Engineer: The target is a helix-turn-helix transcriptional regulator from Psychrobacter: MSNSSSIQSVHLKRIEHYVYLHLENPALTPAMVAAACHISVRYLHKLFAELPYSFSEWVKELRLKQANHILKTKSYVTIDEVAHRVGYGDQGYFSRIYKQHFGYTPRDTPSTSTSTSTSTSTR

The starting binder is a nanobody, numbered sequentially: QVQLQESGGGLVQAGGSLRLSCAASGSISNIEAMGWYRQAPGKQRELVAAITSGGTTNYANSVKGRFTISRDNAANTVYLQMNSLKPEDTAVYYCNVRERITLGIYREYWGQGTQVTVSS

Folding the sequences together gives this model.
Amino acid sequence: MSNSSSIQSVHLKRIEHYVYLHLENPALTPAMVAAACHISVRYLHKLFAELPYSFSEWVKELRLKQANHILKTKSYVTIDEVAHRVGYGDQGYFSRIYKQHFGYTPRDTPSTSTSTSTSTSTR
Amino acid sequence: QVQLQESGGGLVQAGGSLRLSCAASGSISNIEAMGWYRQAPGKQRELVAAITSGGTTNYANSVKGRFTISRDNAANTVYLQMNSLKPEDTAVYYCNVRERITLGIYREYWGQGTQVTVSS
Repeated sequence: MSNSSSIQSVHLKRIEHYVYLHLENPALTPAMVAAACHISVRYLHKLFAELPYSFSEWVKELRLKQANHILKTKSYVTIDEVAHRVGYGDQGYFSRIYKQHFGYTPRDTPSTSTSTSTSTSTR
Repeated sequence: QVQLQESGGGLVQAGGSLRLSCAASGSISNIEAMGWYRQAPGKQRELVAAITSGGTTNYANSVKGRFTISRDNAANTVYLQMNSLKPEDTAVYYCNVRERITLGIYREYWGQGTQVTVSS
């Protein structure tokens, strides 16, 4: 009970740490993370079966929320810069999934500090 | 602190519709899921519907095809559209919000509940 919860928590913490450090890598996969954390891919999926989201959904959400935070708090970054910082090589794809998630585009992110810098860089 | 404001409950005839909403406000930074649970008198609280921030939904079998959950992540708001209501849907409906602390660890918040009564 608590021991199995502690063991699962250790593995989830390692997974989270690794993913956070490698978030910029667009090729981040369950296989890569499992190898780095010294667990099987099967065990990684078993851990996520206990969660309301998959590995892929979690990584996507983490990237989008990090992008949203950057866009709300920093005025000197372009949308392309933000996309790459969170692991997306295609600004168009990034903007689409960002809008699907938040209901507004990266450019329209509600913050006084971010909207000015994005309008000059998108051509 | 986090506050949940539920609305949209009430009395409706069988076959009718209601729309519930729940807005989360206060110091909440990382919502991983929002949803609705219900509790009829003398029964255990049960999941009705939940939606993750990424849009993945989960419905109780008894409401599939009749209820639709949706979210507005910008407003930290979740909606439950309840169609084709039946007397057995009568219950107090509770909003539930899960805040992710770290992967696999979450904090839960519960609304005060809103009464839904379906008359036959």

Analyst: Every structure and binding outcome here is computed rather than measured.

Engineer: The first mutant combines E32V, G54S and L103W. Binder Glu32 hydrogen-bonds to target Tyr53, and Gly54 grazes target Glu57 and His101. Binder Leu103 nestles among target Leu12, Ile15, Glu16, Phe48, Leu51, Tyr53 and Trp58. Is predicted binding worse than for the starting template?

Analyst: Yes, far worse, and no reliable pose emerges. Tryptophan may overfill that largely hydrophobic pocket, though any of the mutations could be responsible.

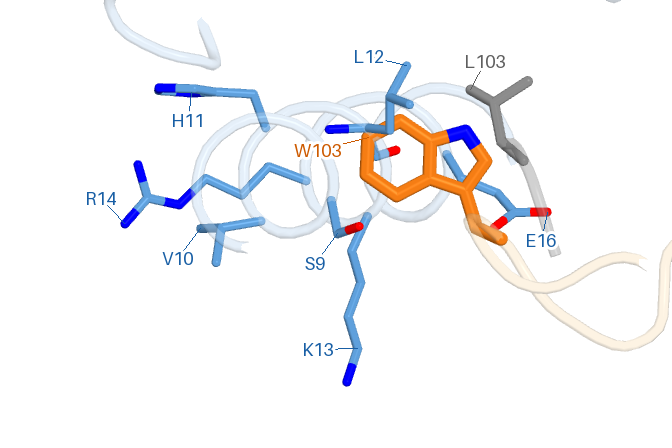
L103W overlaid on the template's pose near target Leu12, Lys13 and Glu16, with the old side chain gray, the new orange and target residues blue. These views use one predicted model apiece and draw its polar contacts as dashes; only those that persist from model to model count as bonds in the text.

Engineer: N30D changes a CDR1 asparagine that hydrogen-bonds to target Lys65. Is that a predicted improvement or a regression?

Analyst: A large improvement, and it becomes the template. Asp30 forms a salt bridge with target Lys65, which probably outweighs repulsion from target Glu61 nearby.

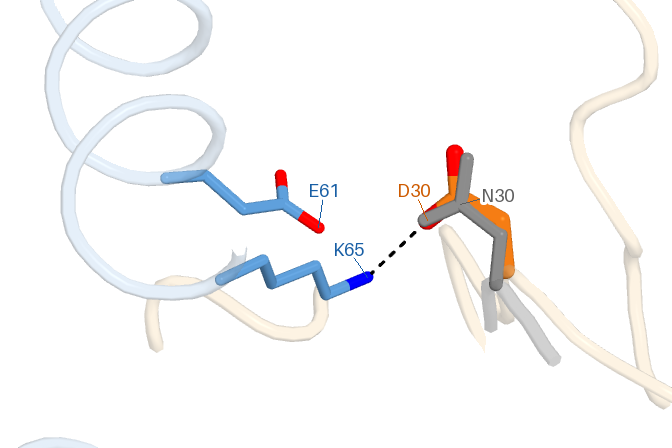
N30D beside target Glu61 and Lys65.

Engineer: E32Y replaces the CDR1 glutamate that lies against target Tyr53 and hydrogen-bonds to it. What would you anticipate?

Analyst: A steep predicted decline. The complex is too uncertain to interpret, though losing that hydrogen bond may matter in this template.

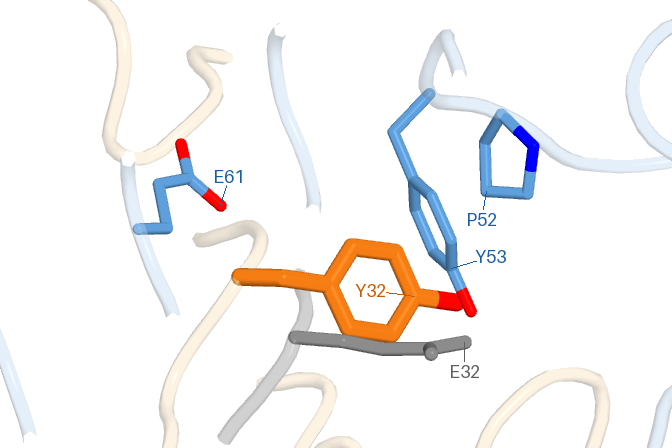
E32Y with target Pro52, Tyr53 and Glu61.

Engineer: L103Y puts tyrosine where the CDR3 leucine meets target Leu12, Phe48 and Trp58. Real talk, is that bad news?

Analyst: Yes, predicted binding suffers badly, with no dependable placement. A larger ring with a polar tip may fit the pocket poorly.

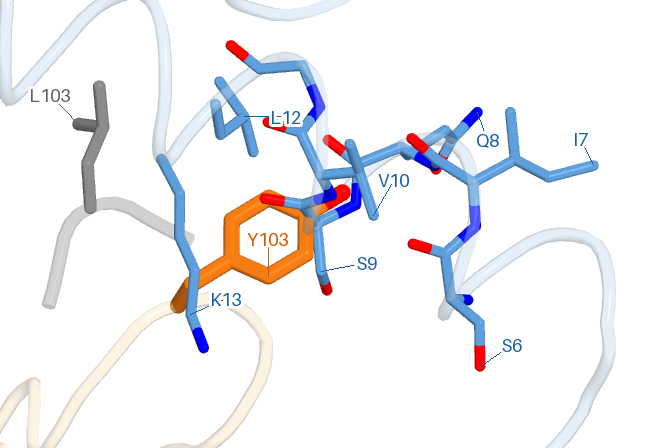
L103Y overlaid on the template's pose near target Ser9, Leu12 and Lys13.

Engineer: Take E32Y, S53A and Y106H together. Binder Glu32 contacts target Tyr53, CDR2 Ser53 hydrogen-bonds to target Glu61 and His101, and CDR3 Tyr106 has no steady partner. Is this mutant worse?

Analyst: No, it's predicted to bind better, and all three mutations enter the template. Tyr32 and His106 rest against target Pro52 and Tyr53, with His106 hydrogen-bonding to the latter. The pose shifts: framework Asn73 gains a hydrogen bond to the backbone of target Gln100, and framework Ala74 pairs backbones with target Phe102. Binder Asp30 loses its salt bridge, and Ile31 and Thr52 lose contacts too. Since E32Y alone does poorly, its effect seems to depend on one or both companions.

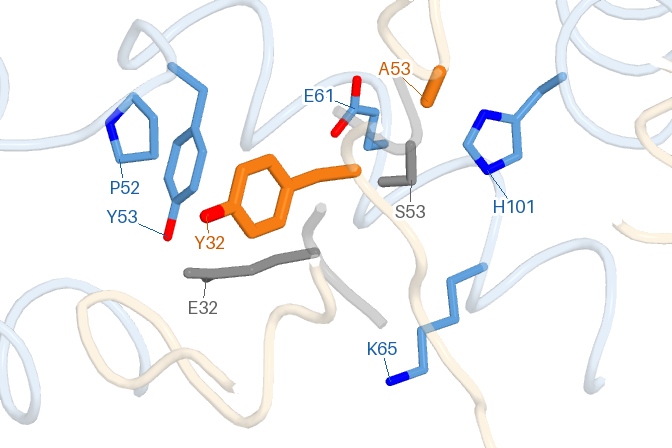
E32Y and S53A with target Pro52, Tyr53, Glu61 and His101.

Engineer: Next come A33K and L103P. CDR1 Ala33 has no stable contact, while Leu103 fills the pocket and hydrogen-bonds through its backbone to target Glu16. Improvement or regression?

Analyst: A large predicted regression, without a credible pose. Proline lacks a backbone amide hydrogen and restricts the loop, so it may disrupt that arrangement, but the lysine could also hurt.

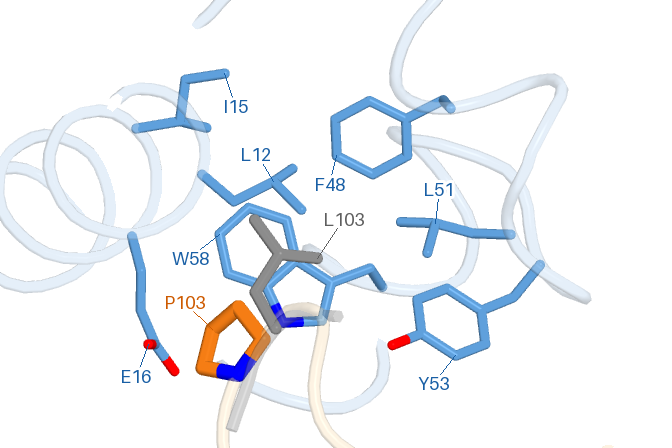
L103P overlaid on the template's pose among target Leu12, Glu16, Phe48 and Trp58.

Engineer: What would you expect from G55S, L103F and H106A? CDR2 Gly55 has no regular partner, Leu103 occupies the pocket, and His106 contacts target Pro52 and Tyr53.

Analyst: A sharp drop in predicted binding, with the placement unresolved. Phenylalanine is hydrophobic but may have an unsuitable shape, and alanine cannot keep histidine's hydrogen bond. Their effects aren't separable here.

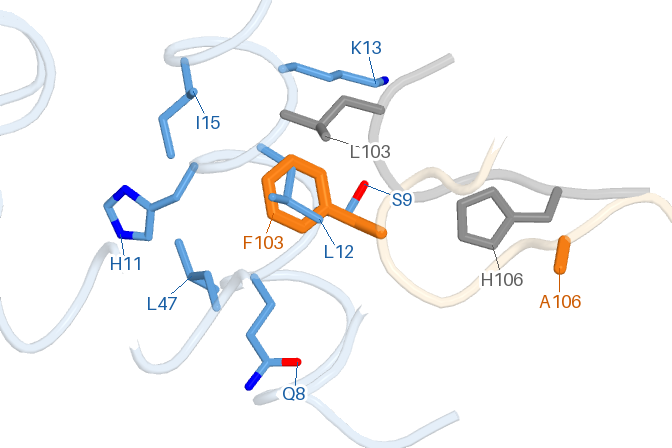
L103F and H106A overlaid on the template's pose near target Leu12, Ile15 and Leu47.

Engineer: Are Y32F, G54D and G55A bad news? Binder Tyr32 leans on target Pro52 and Tyr53, Gly54 makes a backbone hydrogen bond to target Gln100, and Gly55 has no lasting contact.

Analyst: Yes, computed binding falls heavily, and no clear complex forms. Replacing both glycines might strain CDR2, or the tyrosine hydroxyl might matter.

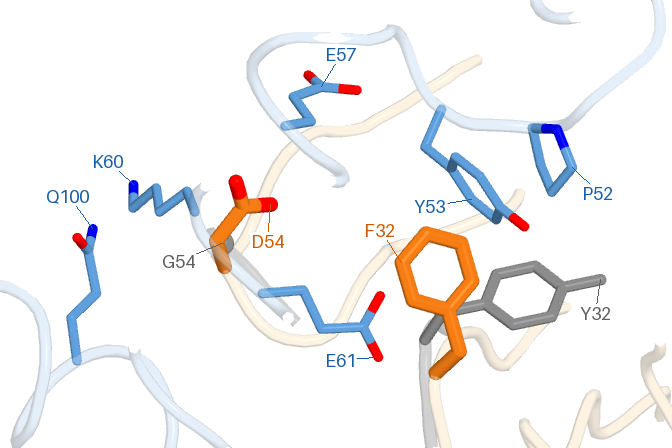
Y32F and G54D with target Pro52, Tyr53, Glu57 and Gln100.

Engineer: Now Y32F comes with T102K. Tyr32 sits against target Pro52 and Tyr53, while CDR3 Thr102 only brushes target Glu16 and Tyr53. Is this worse than the template?

Analyst: Yes, far worse in the prediction, with no trustworthy pose. The old contacts don't explain so large a loss, and neither mutation is isolated.

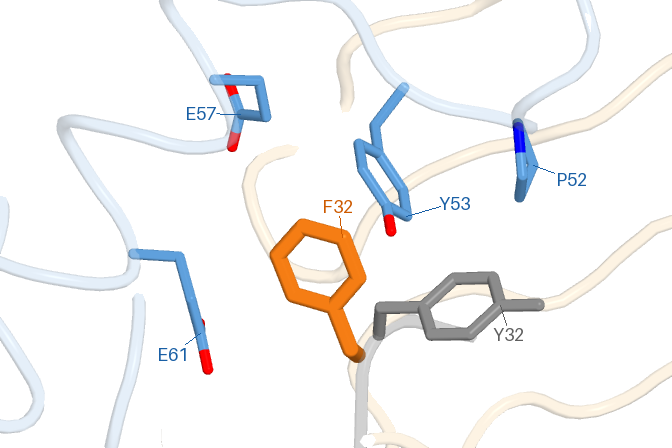
Y32F near target Pro52, Tyr53 and Glu57.

Engineer: R100Y replaces the CDR3 arginine that lies on target Tyr53 and Trp58 and forms a salt bridge with Glu61. Does binding improve or regress?

Analyst: It's predicted to regress greatly. Tyr100 keeps the aromatic packing, reaches target Lys65, and hydrogen-bonds to target Glu16 and Trp58. Binder Asp30 even regains its salt bridge. These gains apparently cannot replace a positive charge beside target Glu61.

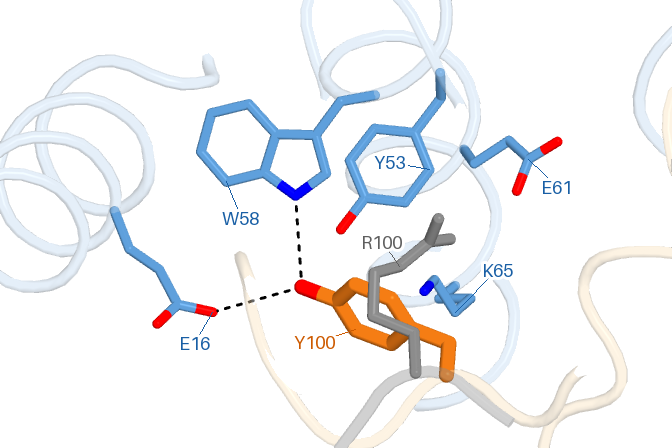
R100Y among target Glu16, Tyr53, Trp58, Glu61 and Lys65.

Engineer: What do you anticipate for G55A with R100S? Gly55 has no consistent contact, and Arg100 spans target Tyr53, Trp58 and Glu61.

Analyst: A large decline in modelled binding, leaving the pose uncertain. Serine lacks both arginine's reach and its charge, a plausible cause, although G55A may contribute.

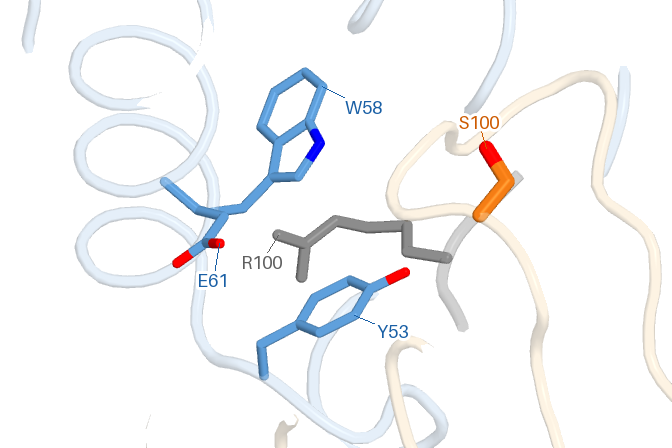
R100S with target Tyr53, Trp58 and Glu61.

Engineer: Consider A53N, R100Y and G104E. Binder Ala53 skims target Glu61, Gln100 and His101, Arg100 pairs with target Glu61, and CDR3 Gly104 makes a backbone hydrogen bond to target Tyr53. Frankly, is this bad news?

Analyst: Yes, predicted binding is much poorer, with no convincing arrangement. R100Y is already harmful alone, so this says little about the other mutations.

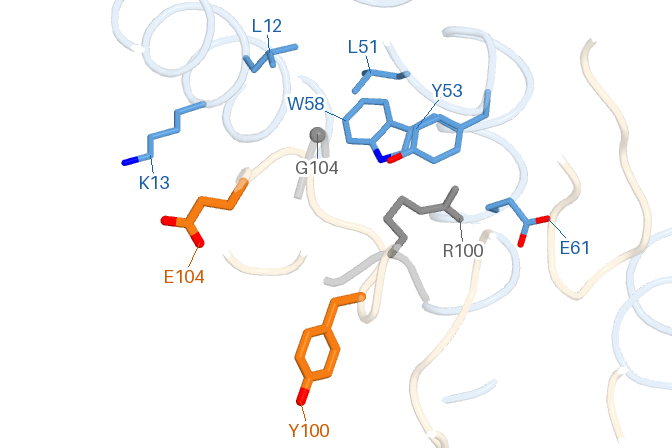
R100Y and G104E with target Leu12, Tyr53, Trp58 and Glu61.

Engineer: Y32D and L103D replace the ring against target Pro52 and Tyr53 and the leucine in the pocket. Is this mutant worse?

Analyst: Yes, it's predicted to be far worse and cannot be placed reliably. Both mutations remove packing surface, and burying a carboxylate near target Glu16 is probably costly.

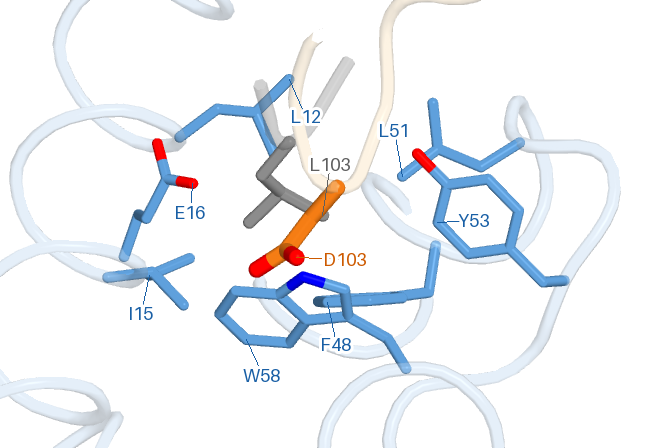
L103D overlaid on the template's pose among target Leu12, Glu16, Phe48 and Trp58.

Engineer: How about S29E with G104N? CDR1 Ser29 lightly touches target Lys65, and Gly104 has its backbone bond to target Tyr53. Improvement or regression?

Analyst: A predicted improvement, and both join the template. Asn104 hydrogen-bonds to the side chain and backbone of target Ser9 and fits against Ser9 and Leu12. Binder Leu103 gives up target Ile15 and Leu51, and His106 gives up target Pro52. Glu29 still only grazes target Lys65, so the new contacts center on Asn104, but neither mutation can be credited alone.

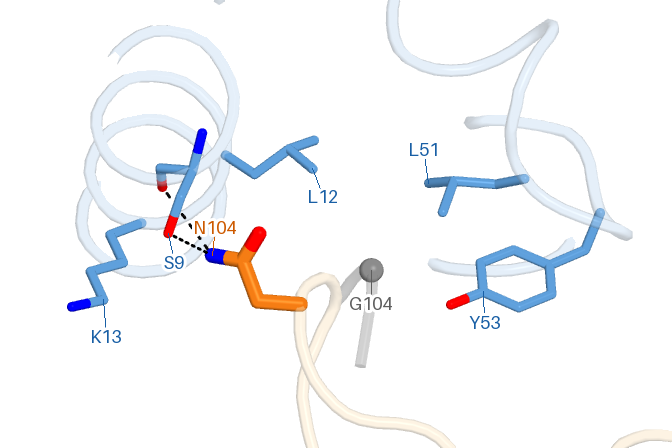
G104N with target Ser9, Leu12 and Tyr53.

Engineer: What would you expect from D30R, Y32K and G54T? Binder Asp30 rests on target Lys65, Tyr32 covers target Pro52 and Tyr53, and Gly54 just reaches target Glu61.

Analyst: A severe predicted decline, with no well-defined pose. Arginine may repel target Lys65, and lysine offers no ring for packing, though the individual effects are unknown.

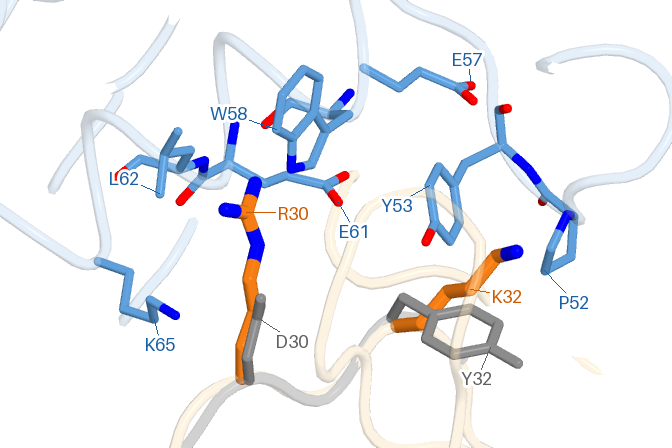
Y32K and D30R overlaid on the template's pose near target Pro52, Tyr53 and Lys65.

Engineer: And Y32K, R100Y and N104Q? Tyr32 meets target Pro52 and Tyr53, Arg100 pairs with target Glu61, and Asn104 bonds to target Ser9. Bad news?

Analyst: Yes, expected binding drops steeply, and the geometry is unreliable. R100Y could suffice to explain it, so the longer amide of Gln104 can't be judged.

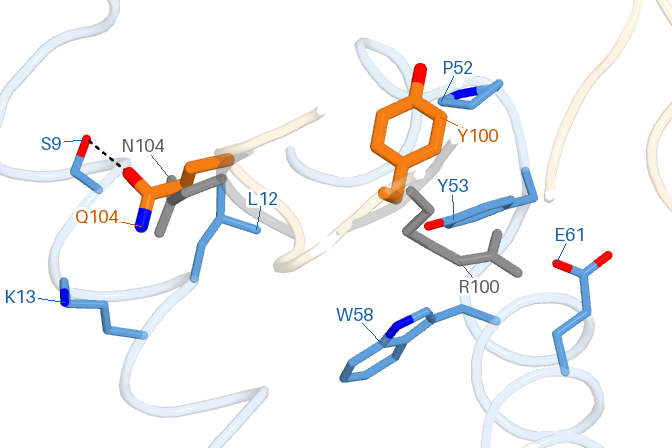
N104Q and R100Y with target Ser9, Leu12, Trp58 and Glu61.

Engineer: Which design is best overall?

Analyst: The template carrying S29E, N30D, E32Y, S53A, G104N and Y106H, predicted to bind far better than the start, with a confidently modelled interface: QVQLQESGGGLVQAGGSLRLSCAASGSIEDIYAMGWYRQAPGKQRELVAAITAGGTTNYANSVKGRFTISRDNAANTVYLQMNSLKPEDTAVYYCNVRERITLNIHREYWGQGTQVTVSS

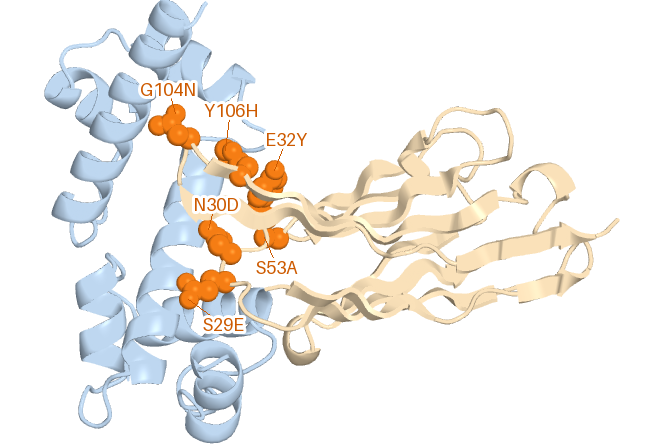
The final complex, with the target pale blue, the binder pale orange and side chains that differ from the start as orange spheres.

Engineer: What does this target want from a binder?

Analyst: The predictions favor two CDR3 anchors: leucine at 103, against target Leu12, Phe48, Tyr53 and Trp58, and arginine at 100, combining packing with a salt bridge to target Glu61. Around them, they favor Tyr32 together with His106 on target Tyr53, accompanied by a small binder Ala53. They also favor aspartate at 30 near target Lys65 and, alongside Glu29, asparagine at 104 beside target Ser9. Framework Asn73 and Ala74 hold the target's Gln100 to Gly103 stretch.

They disfavor tyrosine at binder position 100 or 103, and every mutant with an aromatic, proline or aspartate at 103 fares badly. Positive charges in CDR1 and replacements of Gly54 or Gly55 also look risky, although that evidence comes only from combined mutations.